# Editing a minibinder against a Cytophagales response regulatory domain

The target is a response regulatory domain-containing protein from Cytophagales.

Target sequence: MADTKTILIAEDSSVILNLTKKILELQNYKIVTAKNGREVLNQVEKQKIDAILMDLNIPIKNGMDCTREIRNHENKEIAGVPIIAVTGNANNYTMEEFKEAGINAYLPKPLDFDMLVQTVKQYVS

Starting binder: NPPLPDAEIRRLSDEHEARLTVAERMAREGDPGSPAEAAALVRLAVVILDGLSSGDERLLRRAIRLITRLVRIIQ

Predicted complex (target, then binder):
């Protein structure tokens, strides 16, 4: 039986979303996408997500608020999902703020896609 | 449909590698202030990714490094 891991990509840039999706599909992941925070929350309810790449500056509900809501979910599998933050300005956040919100790792923008692949592999292995 | 002959598989792989080599050269020597050139190279990178299989790990890593460089131009 195939044990395919599902990665949710939360990114509102169509170019970055498409590139990230194609790269991770070549790593044999199933990809689910979201362009805003409401879509993130809908997707974690709808299906099992093995890790989230969360752009912190997505519209409607930003990535920090989405993370907090996920961590407060009554379903422990949803609440415990690995979350990798993507941020263009890590100086807006302390490491304590990331930890308090429940962020497991972060990747700075502009994305290093080699580091992205390595980090995803670390959290879904 | 029968699987492709080994010679055809090698020919297609050589073509993908050649395209990747050209794209890497263009990205290295390109004009970082030209959004049109960056967009064209991203489209080429997408085509290269579509031609790879998960078993082409060395070419995939080269493509990923190229895409990282291109994204820095457009981000």
């Amino acid at each position: 039986m195939a044990d395919t891991k599902t990665i949710l990509i939360a990114e509102d840039s169509s170019v970055i979303l498409n590139l990230t999706k194609k790269i991770l599909e070549l790593q044999n992941y199933k990809i689910v996408t979201a362009k805003n925070g409401r879509e993130v929350l809908n997707q974690v309810e709808k299906q099992k997500i093995d890790a989230i790449l969360m752009d912190l500056n997505i519209p409607i509900k930003n990535g920090m608020d989405c993370t907090r809501e996920i961590r407060n979910h009554e379903n422990k599998e949803i609440a415990g999902v690995p979350i990798i933050a993507v941020t263009g300005n890590a100086n807006n956040y302390t490491m304590e703020e990331f930890k308090e919100a429940g962020i497991n790792a972060y990747l700075p923008k502009p994305l290093d896609f080699d580091m992205l692949v390595q980090t995803v592999k670390q959290y879904v292995s | 449909n029968p699987p492709l002959p080994d010679a055809e598989i090698r020919r297609l792989s050589d073509e993908h590698e050649a395209r990747l080599t050209v794209a890497e050269r263009m990205a290295r020597e390109g004009d970082p202030g030209s959004p049109a050139e960056a967009a064209a190279l991203v489209r080429l990178a997408v085509v290269i990714l579509d031609g790879l299989s998960s078993g082409d790990e060395r070419l995939l890593r080269r493509a990923i490094r190229l895409i990282t460089r291109l994204v820095r131009i457009i981000q």

Every structure and binding outcome here comes from computation, not measurement.

## Round 1

Q: Are V to W at position 42, L to S at 60 and Q to L at 75 worth adopting?

A: No, predicted binding declines. Neither the starting binder nor this variant docks convincingly, so contacts cannot explain why.

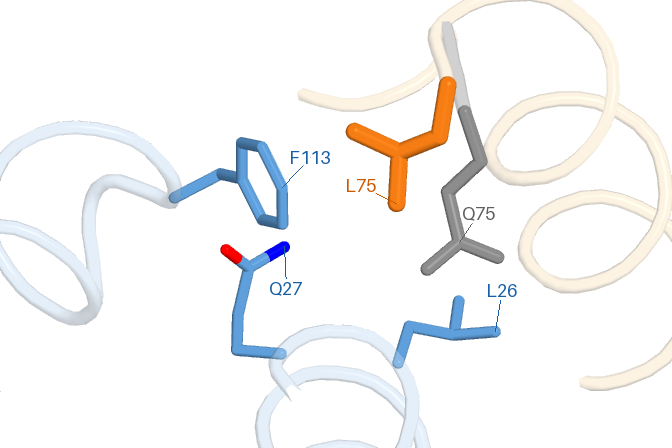
Q to L at position 75 near target L26, Q27 and F113, with the old binder overlaid on the new pose (old side chain gray, new orange, target residues blue). In every panel, a dashed line is a polar contact in that particular model; some don't hold up in repeat predictions, and the text doesn't count them.

## Round 2

Q: What is the expected outcome of A to S at position 40, V to E at 46 and L to I at 60?

A: Probably diminished binding. The first two edits make helix 2 more polar, but without a reliable pose, none can be blamed.

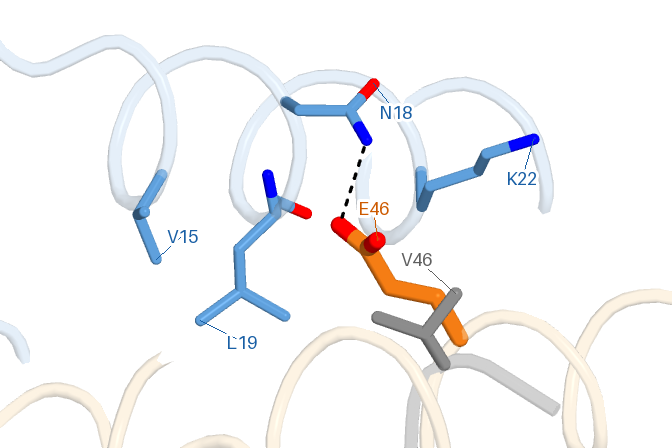
V to E at position 46, with target V15, N18, L19 and K22.

## Round 3

Q: Is Q to R at position 75 predicted to improve on the parent sequence?

A: No, it is a step backward. The binder's tail gains a positive charge, and its placement on the target remains uncertain.

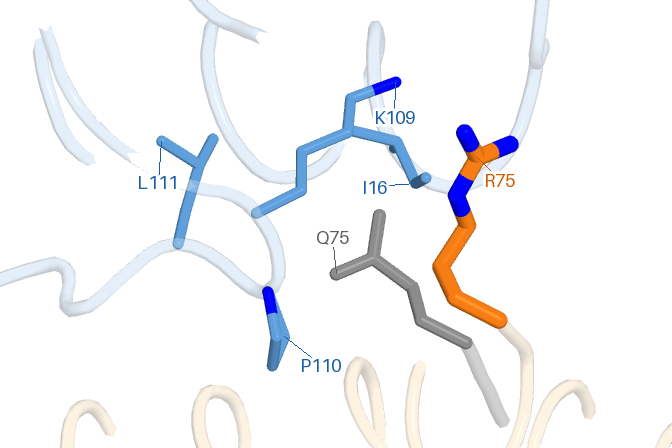
Q to R at position 75, with target I16, K109, P110 and L111.

## Round 4

Q: How does binding shift with G to S at position 55, L to I at 60 and I to R at 64?

A: It shifts upward in the prediction, and this variant becomes the parent sequence. A credible pose now appears. On binder helix 3, I60 rests against target L26, while R64 lies against target I23, F113 and V117 and forms a salt bridge with D114. Loop residue S55 makes no lasting contact.

Arginine plausibly suits this spot because its hydrocarbon stem can cover greasy residues while its charged tip reaches an acid. This round alone cannot divide the credit, though.

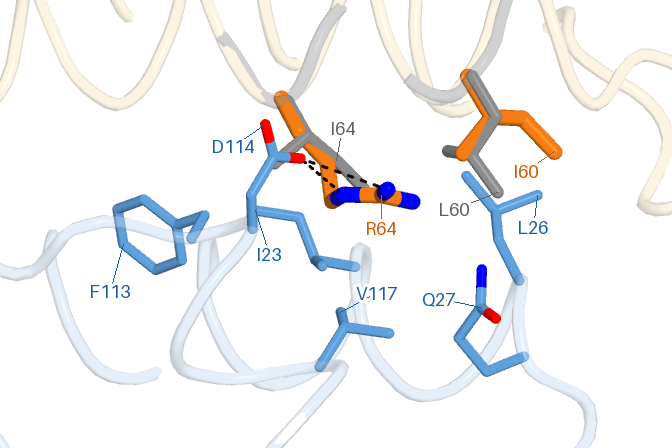
I to R at position 64 and L to I at 60, with target I23, L26, Q27, F113, D114 and V117.

## Round 5

Q: Do D to F at position 50, L to W at 52 and R to M at 72 make a better binder?

A: No, it is predicted to be far worse, with no dependable pose. In the parent sequence, D50 forms a salt bridge with target K22, L52 grazes L26, and R72 leans on P110. Losing the charge pair may matter, as may the added bulk, but the effects cannot be separated.

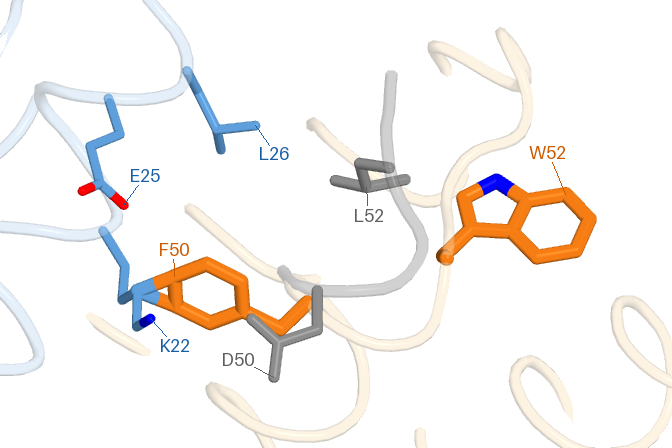
D to F at position 50 and L to W at 52, with target K22, E25 and L26.

## Round 6

Q: With I to F at position 60, would binding suffer?

A: Yes, predicted binding suffers badly, and the docking becomes uncertain. Both side chains are hydrophobic, so the likely issue is shape: a rigid ring may not fit where binder I60 meets target L26.

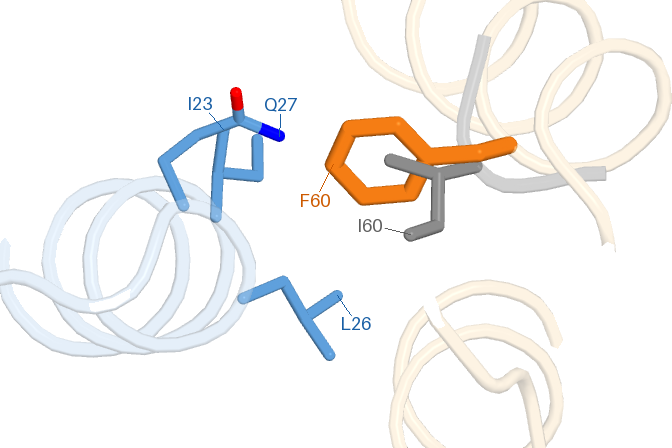
I to F at position 60, with target I23, L26 and Q27.

## Round 7

Q: Would R to I at position 64 be worth keeping?

A: No, predicted binding declines steeply, and the pose is no longer reliable. This edit restores the starting residue while retaining binder S55 and I60, so the round 4 gain depends on R64. Isoleucine is greasy enough for target I23, F113 and V117, but it is shorter and cannot pair with D114.

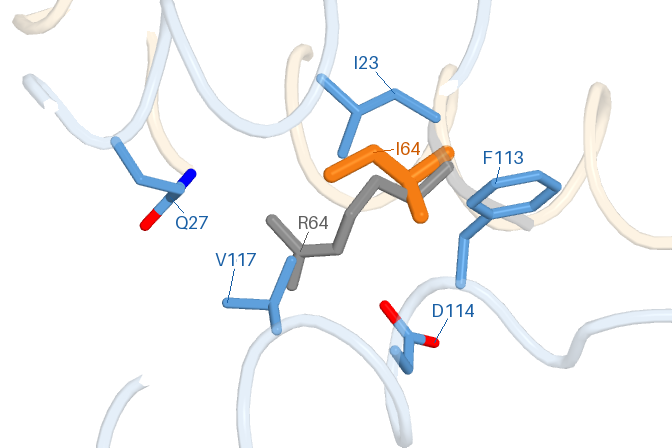
R to I at position 64, with target I23, Q27, F113, D114 and V117.

## Round 8

Q: What outcome is expected from R to I at position 10?

A: Probably unchanged binding. Neither residue at this helix 1 position keeps in touch with the target, and the parent sequence stays.

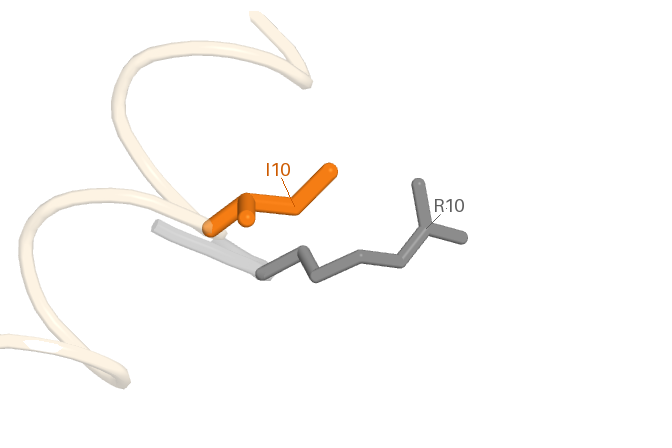
R to I at position 10, with no target residue close enough to draw.

## Round 9

Q: Are R to I at position 65, R to Q at 72 and Q to R at 75 a predicted improvement?

A: No, they are a long step backward, leaving no trustworthy pose. Binder R65 had formed its own salt bridge with target D114, which isoleucine cannot do. R72 had rested on target P110, and Q75 on I16 and P110. Disturbing either patch could account for the drop.

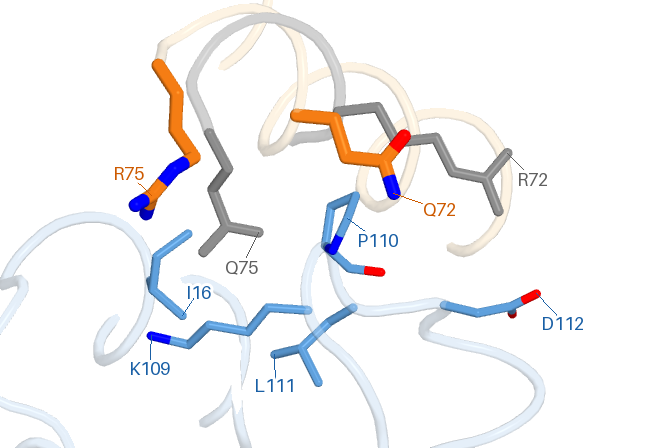
Q to R at position 75 and R to Q at 72, overlaid on the parent's pose, with target I16, K109, P110, L111 and D112.

## Round 10

Q: Does S to T at position 34 shift binding?

A: Not appreciably, the prediction says. The extra methyl group lands on a part of helix 2 with no stable target contact before or after. The edit is not kept.

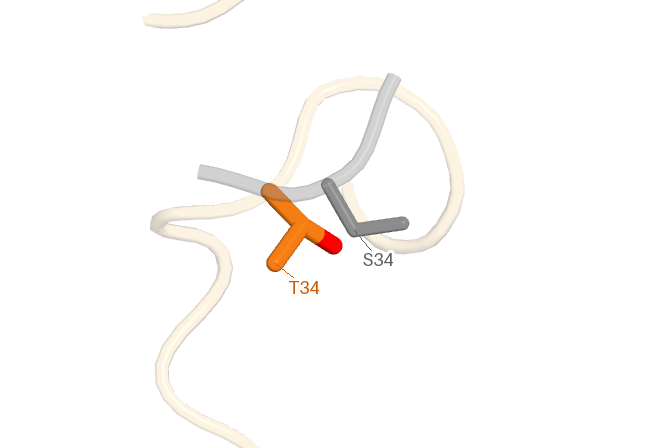
S to T at position 34, with no target residue close enough to draw.

## Round 11

Q: Is the binder better with I to M at position 60, R to N at 64 and I to P at 74?

A: No, it is predicted to be much worse and has no clear placement. Asparagine lacks the reach and charge that binder R64 brings to target D114. Methionine reshapes the contact with target L26, and proline may distort the end of helix 3, where I74 brushes target V15. Any of these could contribute.

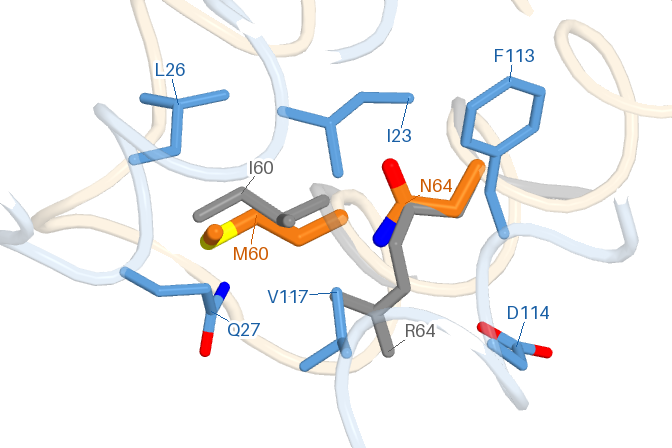
R to N at position 64 and I to M at 60, overlaid on the parent's pose, with target I23, L26, Q27, F113, D114 and V117.

## Round 12

Q: Would binding suffer from L to Y at position 49, R to K at 64 and T to L at 68?

A: Yes, severely in the model, which no longer settles on a pose. Binder L49 had sat against target L26, where tyrosine may be too large. T68 had touched target D112 and hydrogen-bonded to the backbone of F113, and leucine has no hydroxyl to offer. Lysine keeps the charge at 64, but its own effect is not isolated.

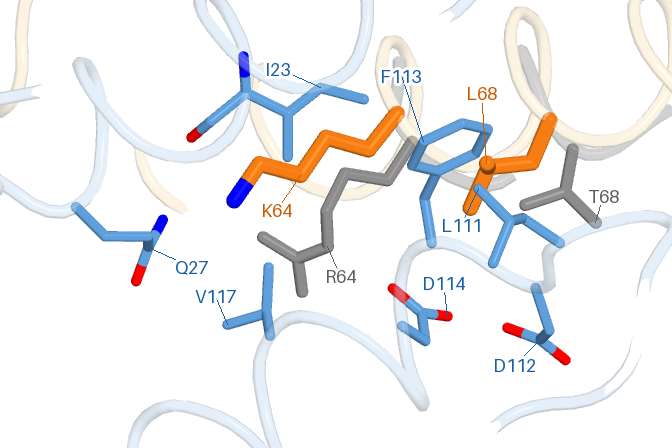
R to K at position 64 and T to L at 68, overlaid on the parent's pose, with target I23, Q27, L111, D112, F113, D114 and V117.

## Round 13

Q: Is A to S at position 27 worth adopting?

A: Yes, predicted binding improves, making this the new parent sequence. Neither residue at this helix 1 position holds a target contact, so the effect appears indirect. Elsewhere, binder L49 trades target L26 for I23, L52 settles onto L26, and V42 leaves L19.

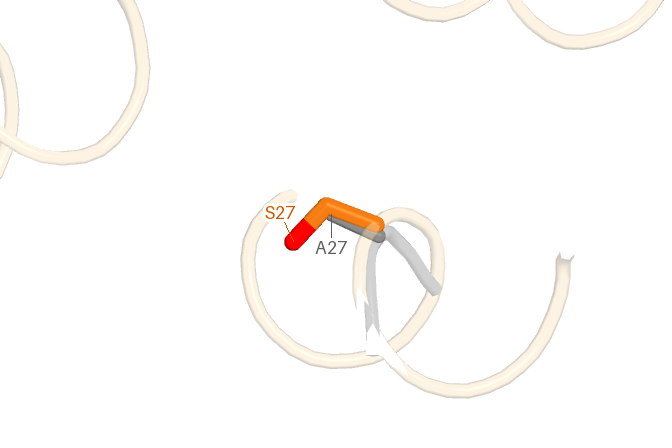
A to S at position 27, with no target residue close enough to draw.

## Round 14

Q: What is the expected outcome of V to A at position 42?

A: Probably much weaker binding. On helix 2, V42 only skims target V15, whereas A42 sits against L19. Binder L49 moves from target I23 back to L26, and L52 loses its hold on L26. This reverses the previous round's rearrangement, suggesting that valine's bulk helps set how the helix lies.

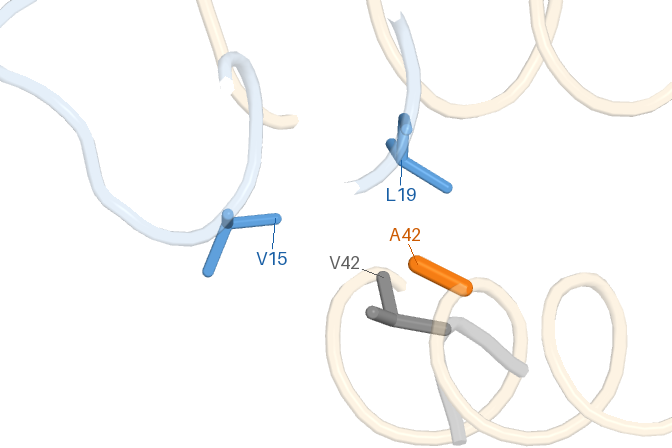
V to A at position 42, with target V15 and L19.

## Round 15

Q: Do V to L at position 42, I to F at 67 and V to I at 71 improve on the parent sequence?

A: No, they are predicted to be a major step backward. Binder L42 meets target V15 more fully, while position 67 still touches target L19, I23 and F113, and position 71 still touches I16 and F113. The contacts do not explain the loss, though all three side chains grow, so crowding is possible.

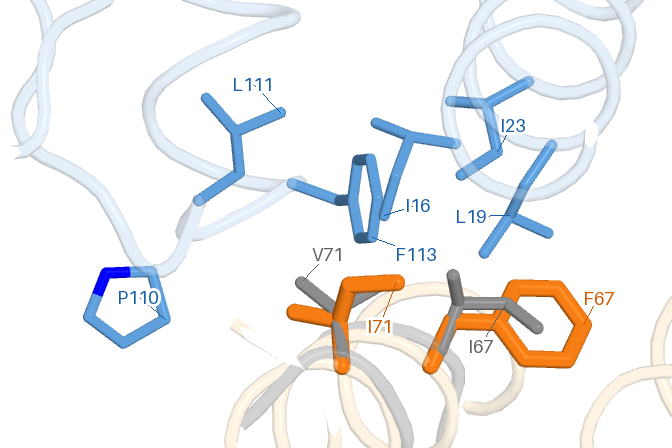
V to I at position 71 and I to F at 67, with target I16, L19, I23, P110, L111 and F113.

## Round 16

Q: How does binding shift, if at all, with H to F at position 16?

A: It shifts sharply upward in the prediction, and the edit is kept. Neither residue at this helix 1 position engages the target steadily. Binder V42 now sits firmly against target V15, while I67 loses L19. Phenylalanine may alter how the binder's own helices fit together, but these small contact changes do not explain so large a gain.

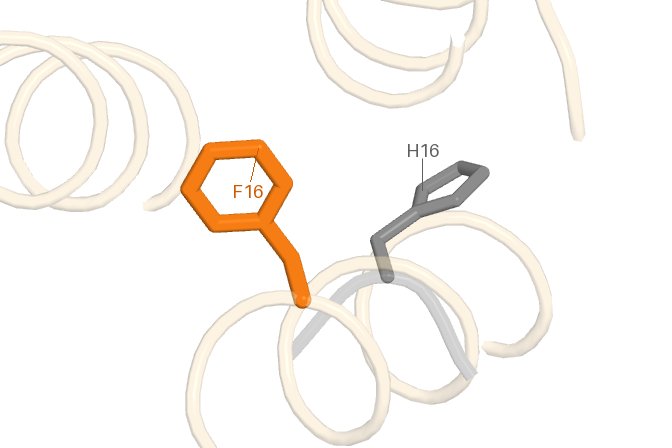
H to F at position 16, with the old binder overlaid on the new pose and no target residue close enough to draw.

## What this target wants

The best design carries F16, S27, S55, I60 and R64. It is predicted to bind far better than the start, with a confidently modelled interface.

Final binder: NPPLPDAEIRRLSDEFEARLTVAERMSREGDPGSPAEAAALVRLAVVILDGLSSSDERLIRRARRLITRLVRIIQ

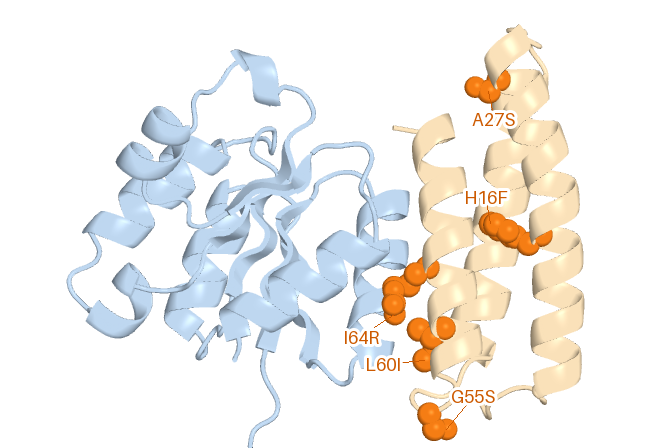
The final complex, with the target pale blue, the binder pale orange and side chains that differ from the start as orange spheres.

The predictions favor modest aliphatic side chains against the target's hydrophobic surface. Binder V42 meets target V15, V46 and L49 lie along K22, and L52 and I60 meet L26. Binder L49, I67, V71 and I74 together cover target I16, I23 and F113.

Around that surface, they favor well-placed polar groups. The best supported is binder R64, which spans target I23, F113 and V117 and pairs with D114. Binder D50 pairs with target K22, S54 hydrogen-bonds to N28, and T68 and Q75 bond to the backbone at F113 and L111, respectively. Binder R72 rests on target P110. Away from the interface, F16 and S27 each help, apparently indirectly.

The predictions argue against isoleucine at binder position 64, phenylalanine at 60 and alanine at 42. Combined edits that enlarge interface side chains or remove salt bridges also fare poorly, although the individual culprits remain unknown.